The target is the LXG domain-containing protein from Pediococcus argentinicus, possibly a single domain of it.

Target sequence: MRTNNIQKYANSITTVTDIVEKTGDQVDPFFQQLKEALKNNKVSELGTDKLSEIKDHFQIATDAYRKCEDIIQKAQAPVQLIGKHRQFQSAFKNYTSACQDMVDAVDPEKQTVNEQKFNQSEADQEQDMEKVTSALTRIMNMLL

Starting minibinder: MDAEEELRALKRYIEESQEAASRVYPRIREGPDNGEDRREGYKEYKEIIFEILKALKMAIKILLRMNQ

All structures and binding changes described here were predicted by a computational model, and none was measured.

## Step 1: L7S

The binder mutation L7S was predicted to be damaging. In the binder's first helix, L7 had rested against target L144, and with serine the complex could not be placed reliably. A small polar side chain probably could not replace that nonpolar contact.

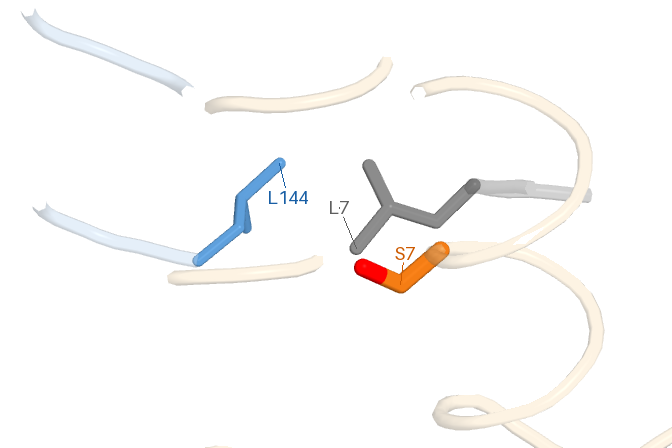
L7S beside target L144, with the old side chain in gray, the new one in orange and the target residue in blue. Throughout, dashed lines are the polar contacts of just the one model drawn; the text counts only contacts that most of the models share.

## Step 2: K54R

K54R, in the second helix, was predicted to be tolerated, with no real change. Lysine had lain against target E21, and arginine kept that contact while adding a salt bridge. Either long, positive side chain seemed to suit this acidic neighbor. The starting design remained the best so far.

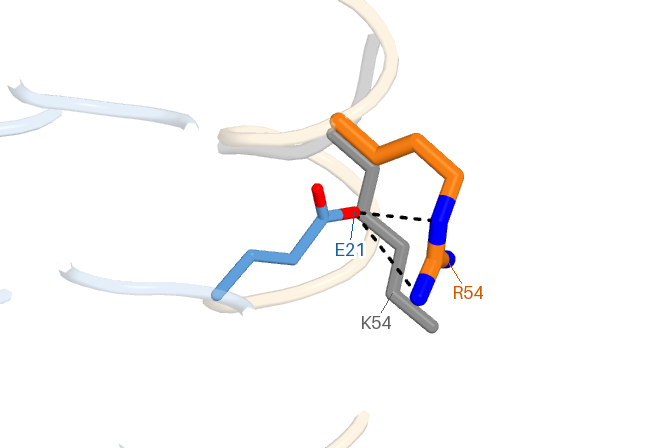
K54R next to target E21.

## Step 3: I49L

The model predicted I49L to be advantageous, and it was carried forward. At this second-helix position, both residues contacted target M129 and E130, while binder L53 lost its contact with target T133. These contacts did not explain the gain, though leucine generally suits a helix better than isoleucine, which branches close to the backbone.

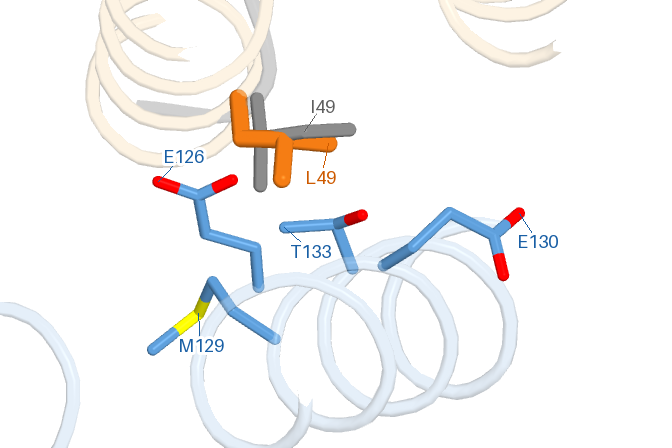
I49L among target E126, M129, E130 and T133.

## Step 4: F50Y

Added to the I49L design, F50Y was predicted to be tolerated but brought no gain, so it was not kept. In the second helix, F50 had only grazed target E21, and tyrosine just brushed target V20, G24, Y65 and Y95. The added hydroxyl apparently found no useful partner.

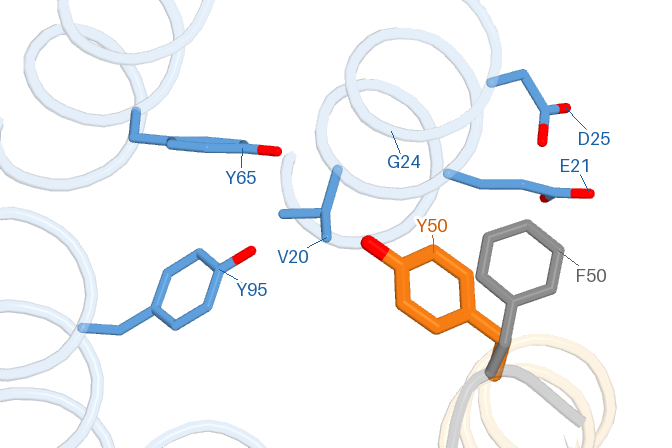
F50Y with target V20, E21, G24, D25, Y65 and Y95.

## Step 5: L64Y

L64Y came out as damaging in the prediction and was dropped. Near the end of the second helix, L64 had fitted against target Q7, A10 and N11. Tyrosine left the binding arrangement uncertain, perhaps because its rigid ring was too large for that spot.

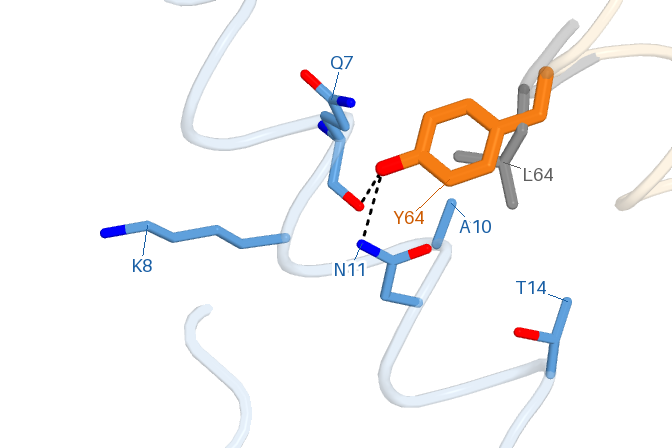
L64Y near target Q7, A10 and N11.

## Step 6: K43Q

K43Q was predicted to be advantageous and joined I49L in the best design so far. Early in the second helix, K43 had lacked a consistent partner, whereas glutamine lightly touched target Q32. Binder R39 also ceased to sit close to the similarly charged target K39. Less repulsion may have helped, although the contact changes were modest.

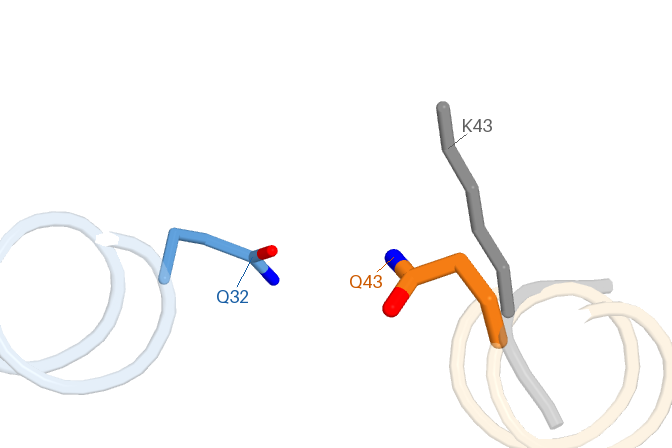
K43Q beside target Q32.

## Step 7: L49F/L53V

Together, L49F/L53V were predicted to be damaging, and neither was kept. In the middle of the second helix, phenylalanine retained leucine's contact with target M129 but exchanged target E130 for T133. Valine still met target T17 and V20, as L53 had. Enlarging one side chain and shortening the other may have spoiled the fit, but their effects could not be separated.

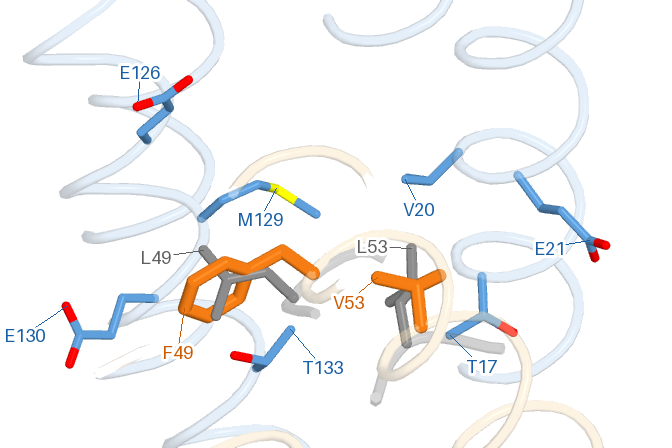
L49F/L53V with target T17, V20, M129, E130 and T133.

## Step 8: N34K

The prediction for N34K was neutral, so the mutation was tolerated but not adopted. Neither asparagine nor lysine made a lasting target contact from this binder loop, which probably explained why the added charge mattered little.

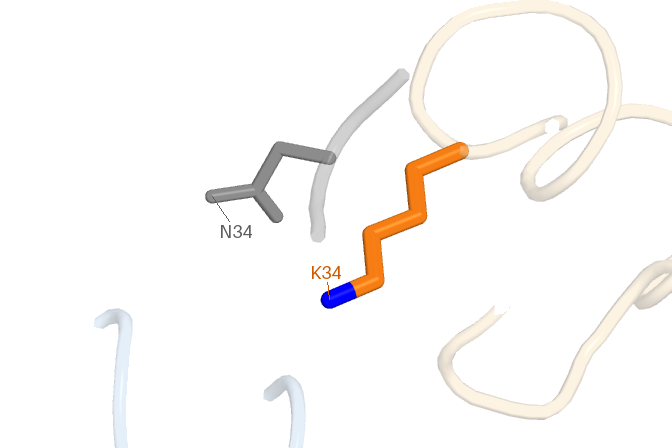
N34K, with the old binder laid onto the new pose and no target residue near enough to draw.

## Step 9: L64H/N67P

L64H/N67P was predicted to be severely damaging and was discarded. At the end of the second helix, L64 had contacted target Q7, A10 and N11, while N67 had skimmed target Q7. No dependable complex emerged for the mutant. Histidine is more polar than leucine and proline disrupts helical hydrogen bonding, so either or both could have been responsible.

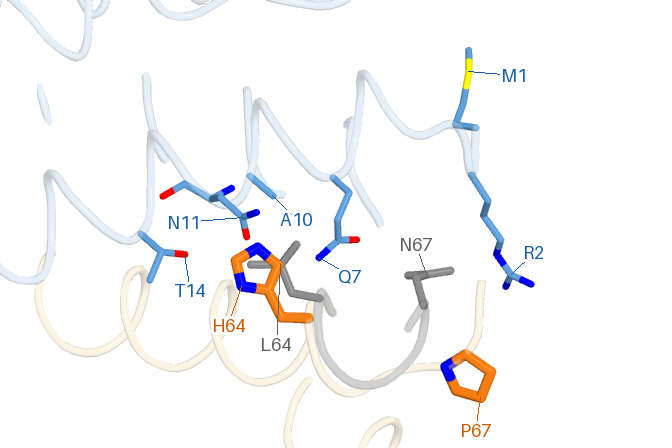
L64H/N67P near target Q7, A10 and N11.

## Step 10: K54E

Reversing a charge with K54E was predicted to be damaging, and lysine stayed. Glutamate still lay against target E21, but now two negative groups sat close together. Given that arginine had been tolerated here, repulsion was the likely cause.

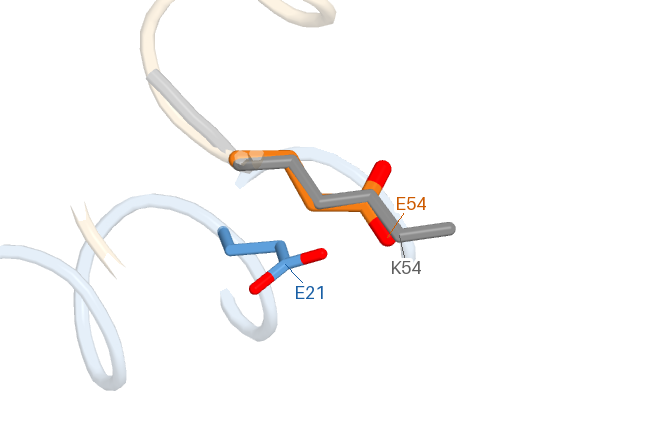
K54E next to target E21.

## Step 11: K11R

In the first helix, K11R was predicted to be tolerated, leaving the best design so far unchanged. Lysine had made only glancing contact with target M140, N141 and L144. Arginine hydrogen-bonded to target N141 and leaned on L144, but binder L63 lost touch with target L143. These changes may have offset each other.

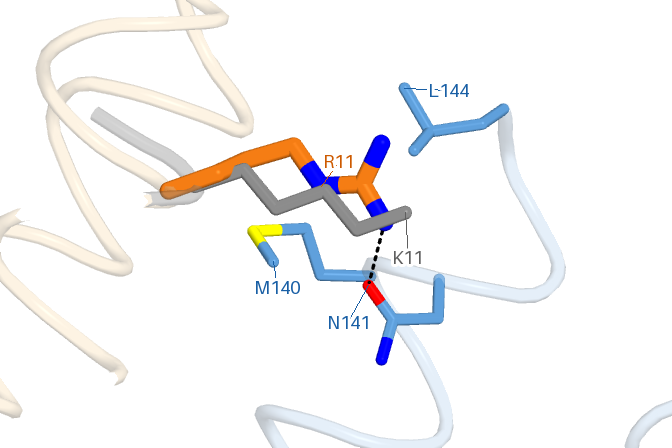
K11R with target M140, N141 and L144.

## Step 12: Y45F/L56F

The second-helix pair Y45F/L56F was predicted to be highly damaging and was set aside. F45 preserved tyrosine's contacts with target E126 and E130. F56 kept leucine's contacts with target L136 and M140, but traded target T133 and T137 for I13 and T17. Binder Q18 also switched its hydrogen bond from target T137 to E130. The rearrangement suggested a poor fit for the larger ring, though the missing hydroxyl at binder position 45 could also have mattered.

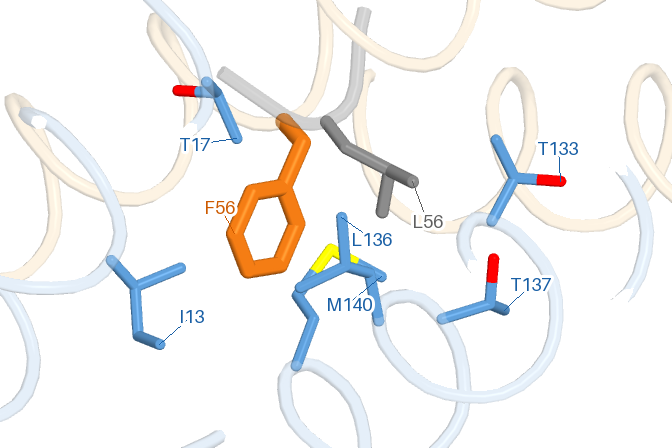
L56F among target I13, T17, T133, L136, T137 and M140.

## Step 13: L63Q

A damaging effect was predicted for L63Q, which was not retained. Late in the second helix, leucine had contacted target L143 and L144, whereas glutamine reached only the latter. A polar amide was probably a poorer match for these nonpolar side chains.

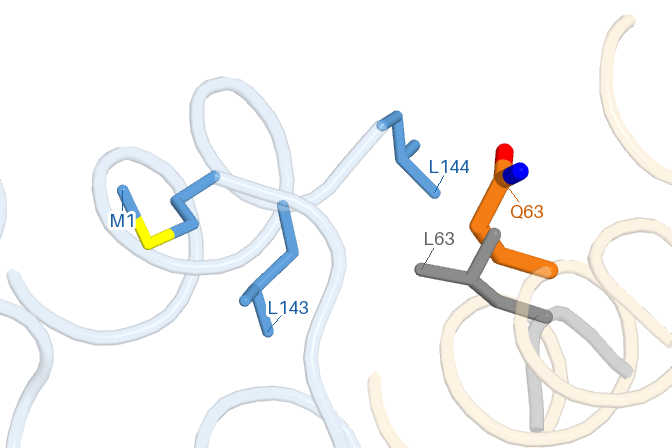
L63Q near target M1, L143 and L144.

## Step 14: L53Q

L53Q was predicted to be strongly damaging and was rejected. Leucine had sat against target T17 and V20, but glutamine instead met target T133 and hydrogen-bonded to it. In the first helix, binder I14 lost its contact with target M140, and binder Q18 its hydrogen bond to target T137. The new bond probably could not repay the lost packing and the cost of taking an amide out of water.

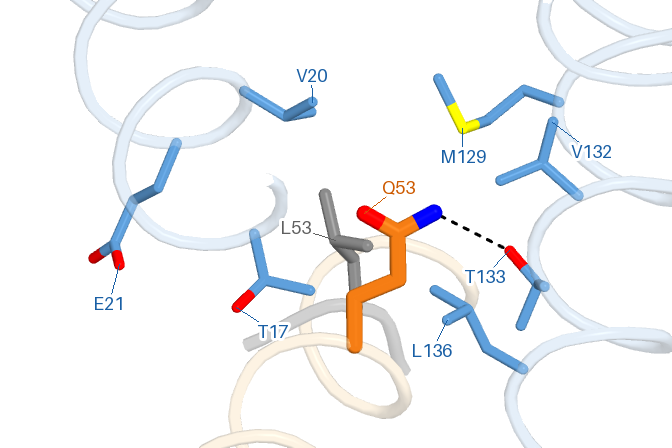
L53Q with target T17, V20 and T133.

## Step 15: K46Q

The model predicted K46Q to be damaging, so lysine was kept. From the second helix, K46 had formed a salt bridge with target D28 and rested on target E126. Glutamine only grazed target F31 and E126, suggesting that lysine's charge and reach were useful between these acidic residues.

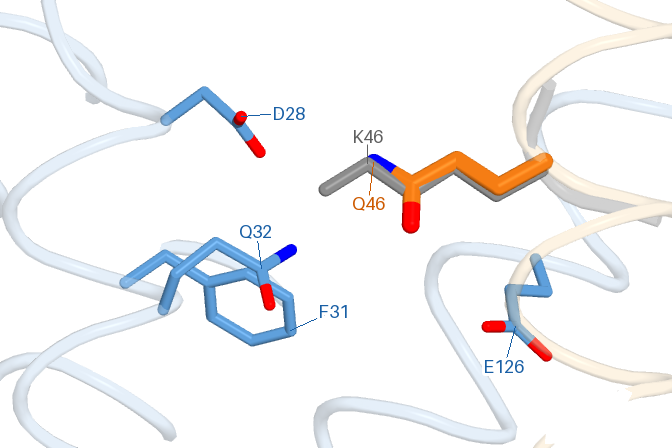
K46Q among target D28, F31, Q32 and E126.

## Step 16: K54L/L63R

K54L/L63R was predicted to be very damaging and went no further. Binder K54 had contacted target E21, and binder L63 target L143 and L144, but the mutant had no reliable placement. The pair removed a positive charge beside an acid and added one beside nonpolar residues. Either mismatch could have contributed.

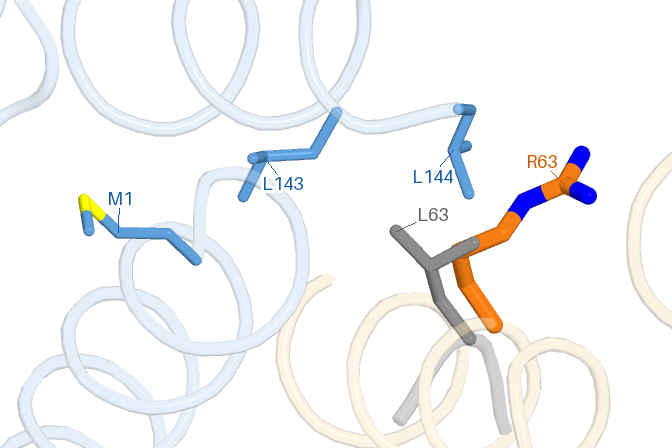
L63R near target M1, L143 and L144.

## Step 17: K57P

For K57P, the predicted effect was severely damaging, and the mutation was dropped. Lysine had lain along target T17 and D18 and formed salt bridges with target D18 and E21. With proline, the model found no convincing arrangement. Besides removing the charge, proline probably distorted the second helix, which carried most of the interface.

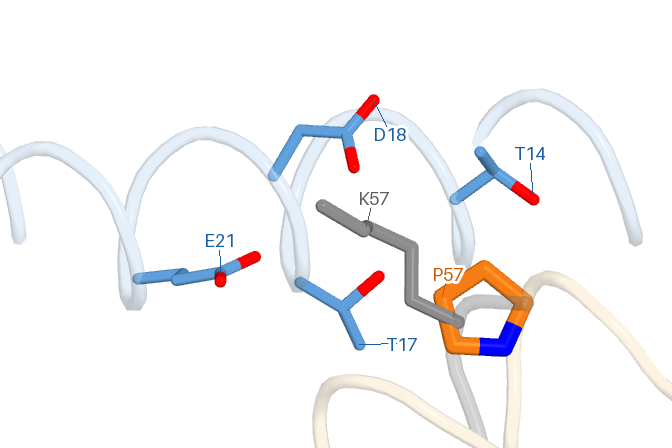
K57P with target T14, T17, D18 and E21.

## Step 18: R29M/I60F

R29M/I60F was predicted to be highly advantageous, and both mutations were kept. Position 29, in the first helix, had no stable target contact before or after. In the second helix, I60 had touched target A10 and T14, whereas phenylalanine reached target A10, I13, I139 and M140. The ring thus spanned nonpolar residues from both ends of the target chain. That was a plausible source of the gain, but neither mutation was tested alone.

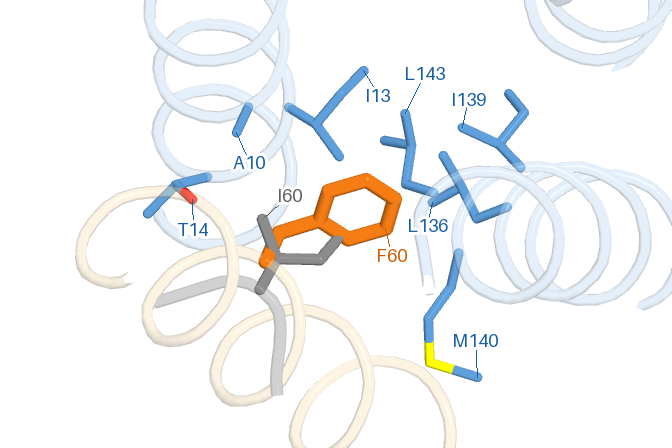
I60F among target A10, I13, T14, I139 and M140.

## The final design

The best design overall carried R29M/K43Q/I49L/I60F and was predicted to bind far better than the starting design.

Final sequence: MDAEEELRALKRYIEESQEAASRVYPRIMEGPDNGEDRREGYQEYKEILFEILKALKMAFKILLRMNQ

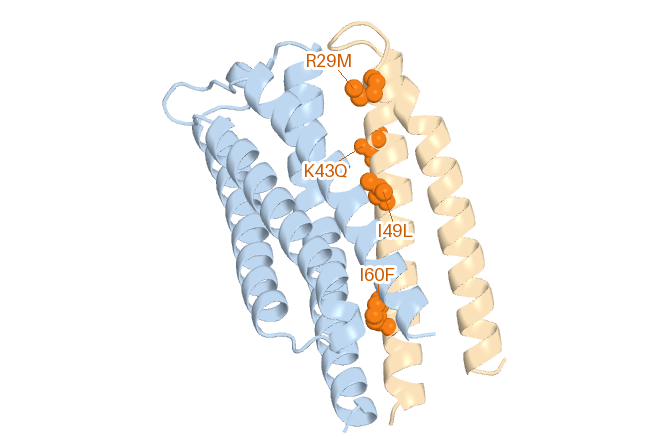
The final complex, with the target in pale blue, the binder in pale orange and the side chains changed by R29M/K43Q/I49L/I60F as orange spheres.

The predictions favored a nonpolar stripe along the binder's second helix: L49 against target M129, L53 against target T17 and V20, L56 against target L136 and M140, L63 against target L143, and L64 against target Q7 and N11. Within it, an aromatic ring at position 60 was favored in the company of M29. From the first helix, binder L7 and I14 added contacts with target L144 and M140, respectively.

Beside that stripe, the predictions favored positive side chains facing acids: binder K46 at target D28, lysine or arginine at binder position 54 near target E21, and binder K57 at target D18 and E21. Neutral glutamine was preferred to lysine at binder position 43, where it hydrogen-bonded to target Q32 in the final complex.

The predictions disfavored polar replacements for binder L7, L53 and L63, tyrosine at 64, a negative charge at 54, loss of the charge at 46 and proline in the second helix. Phenylalanine at 49 or 56 also fared poorly, although each was tried only alongside another mutation.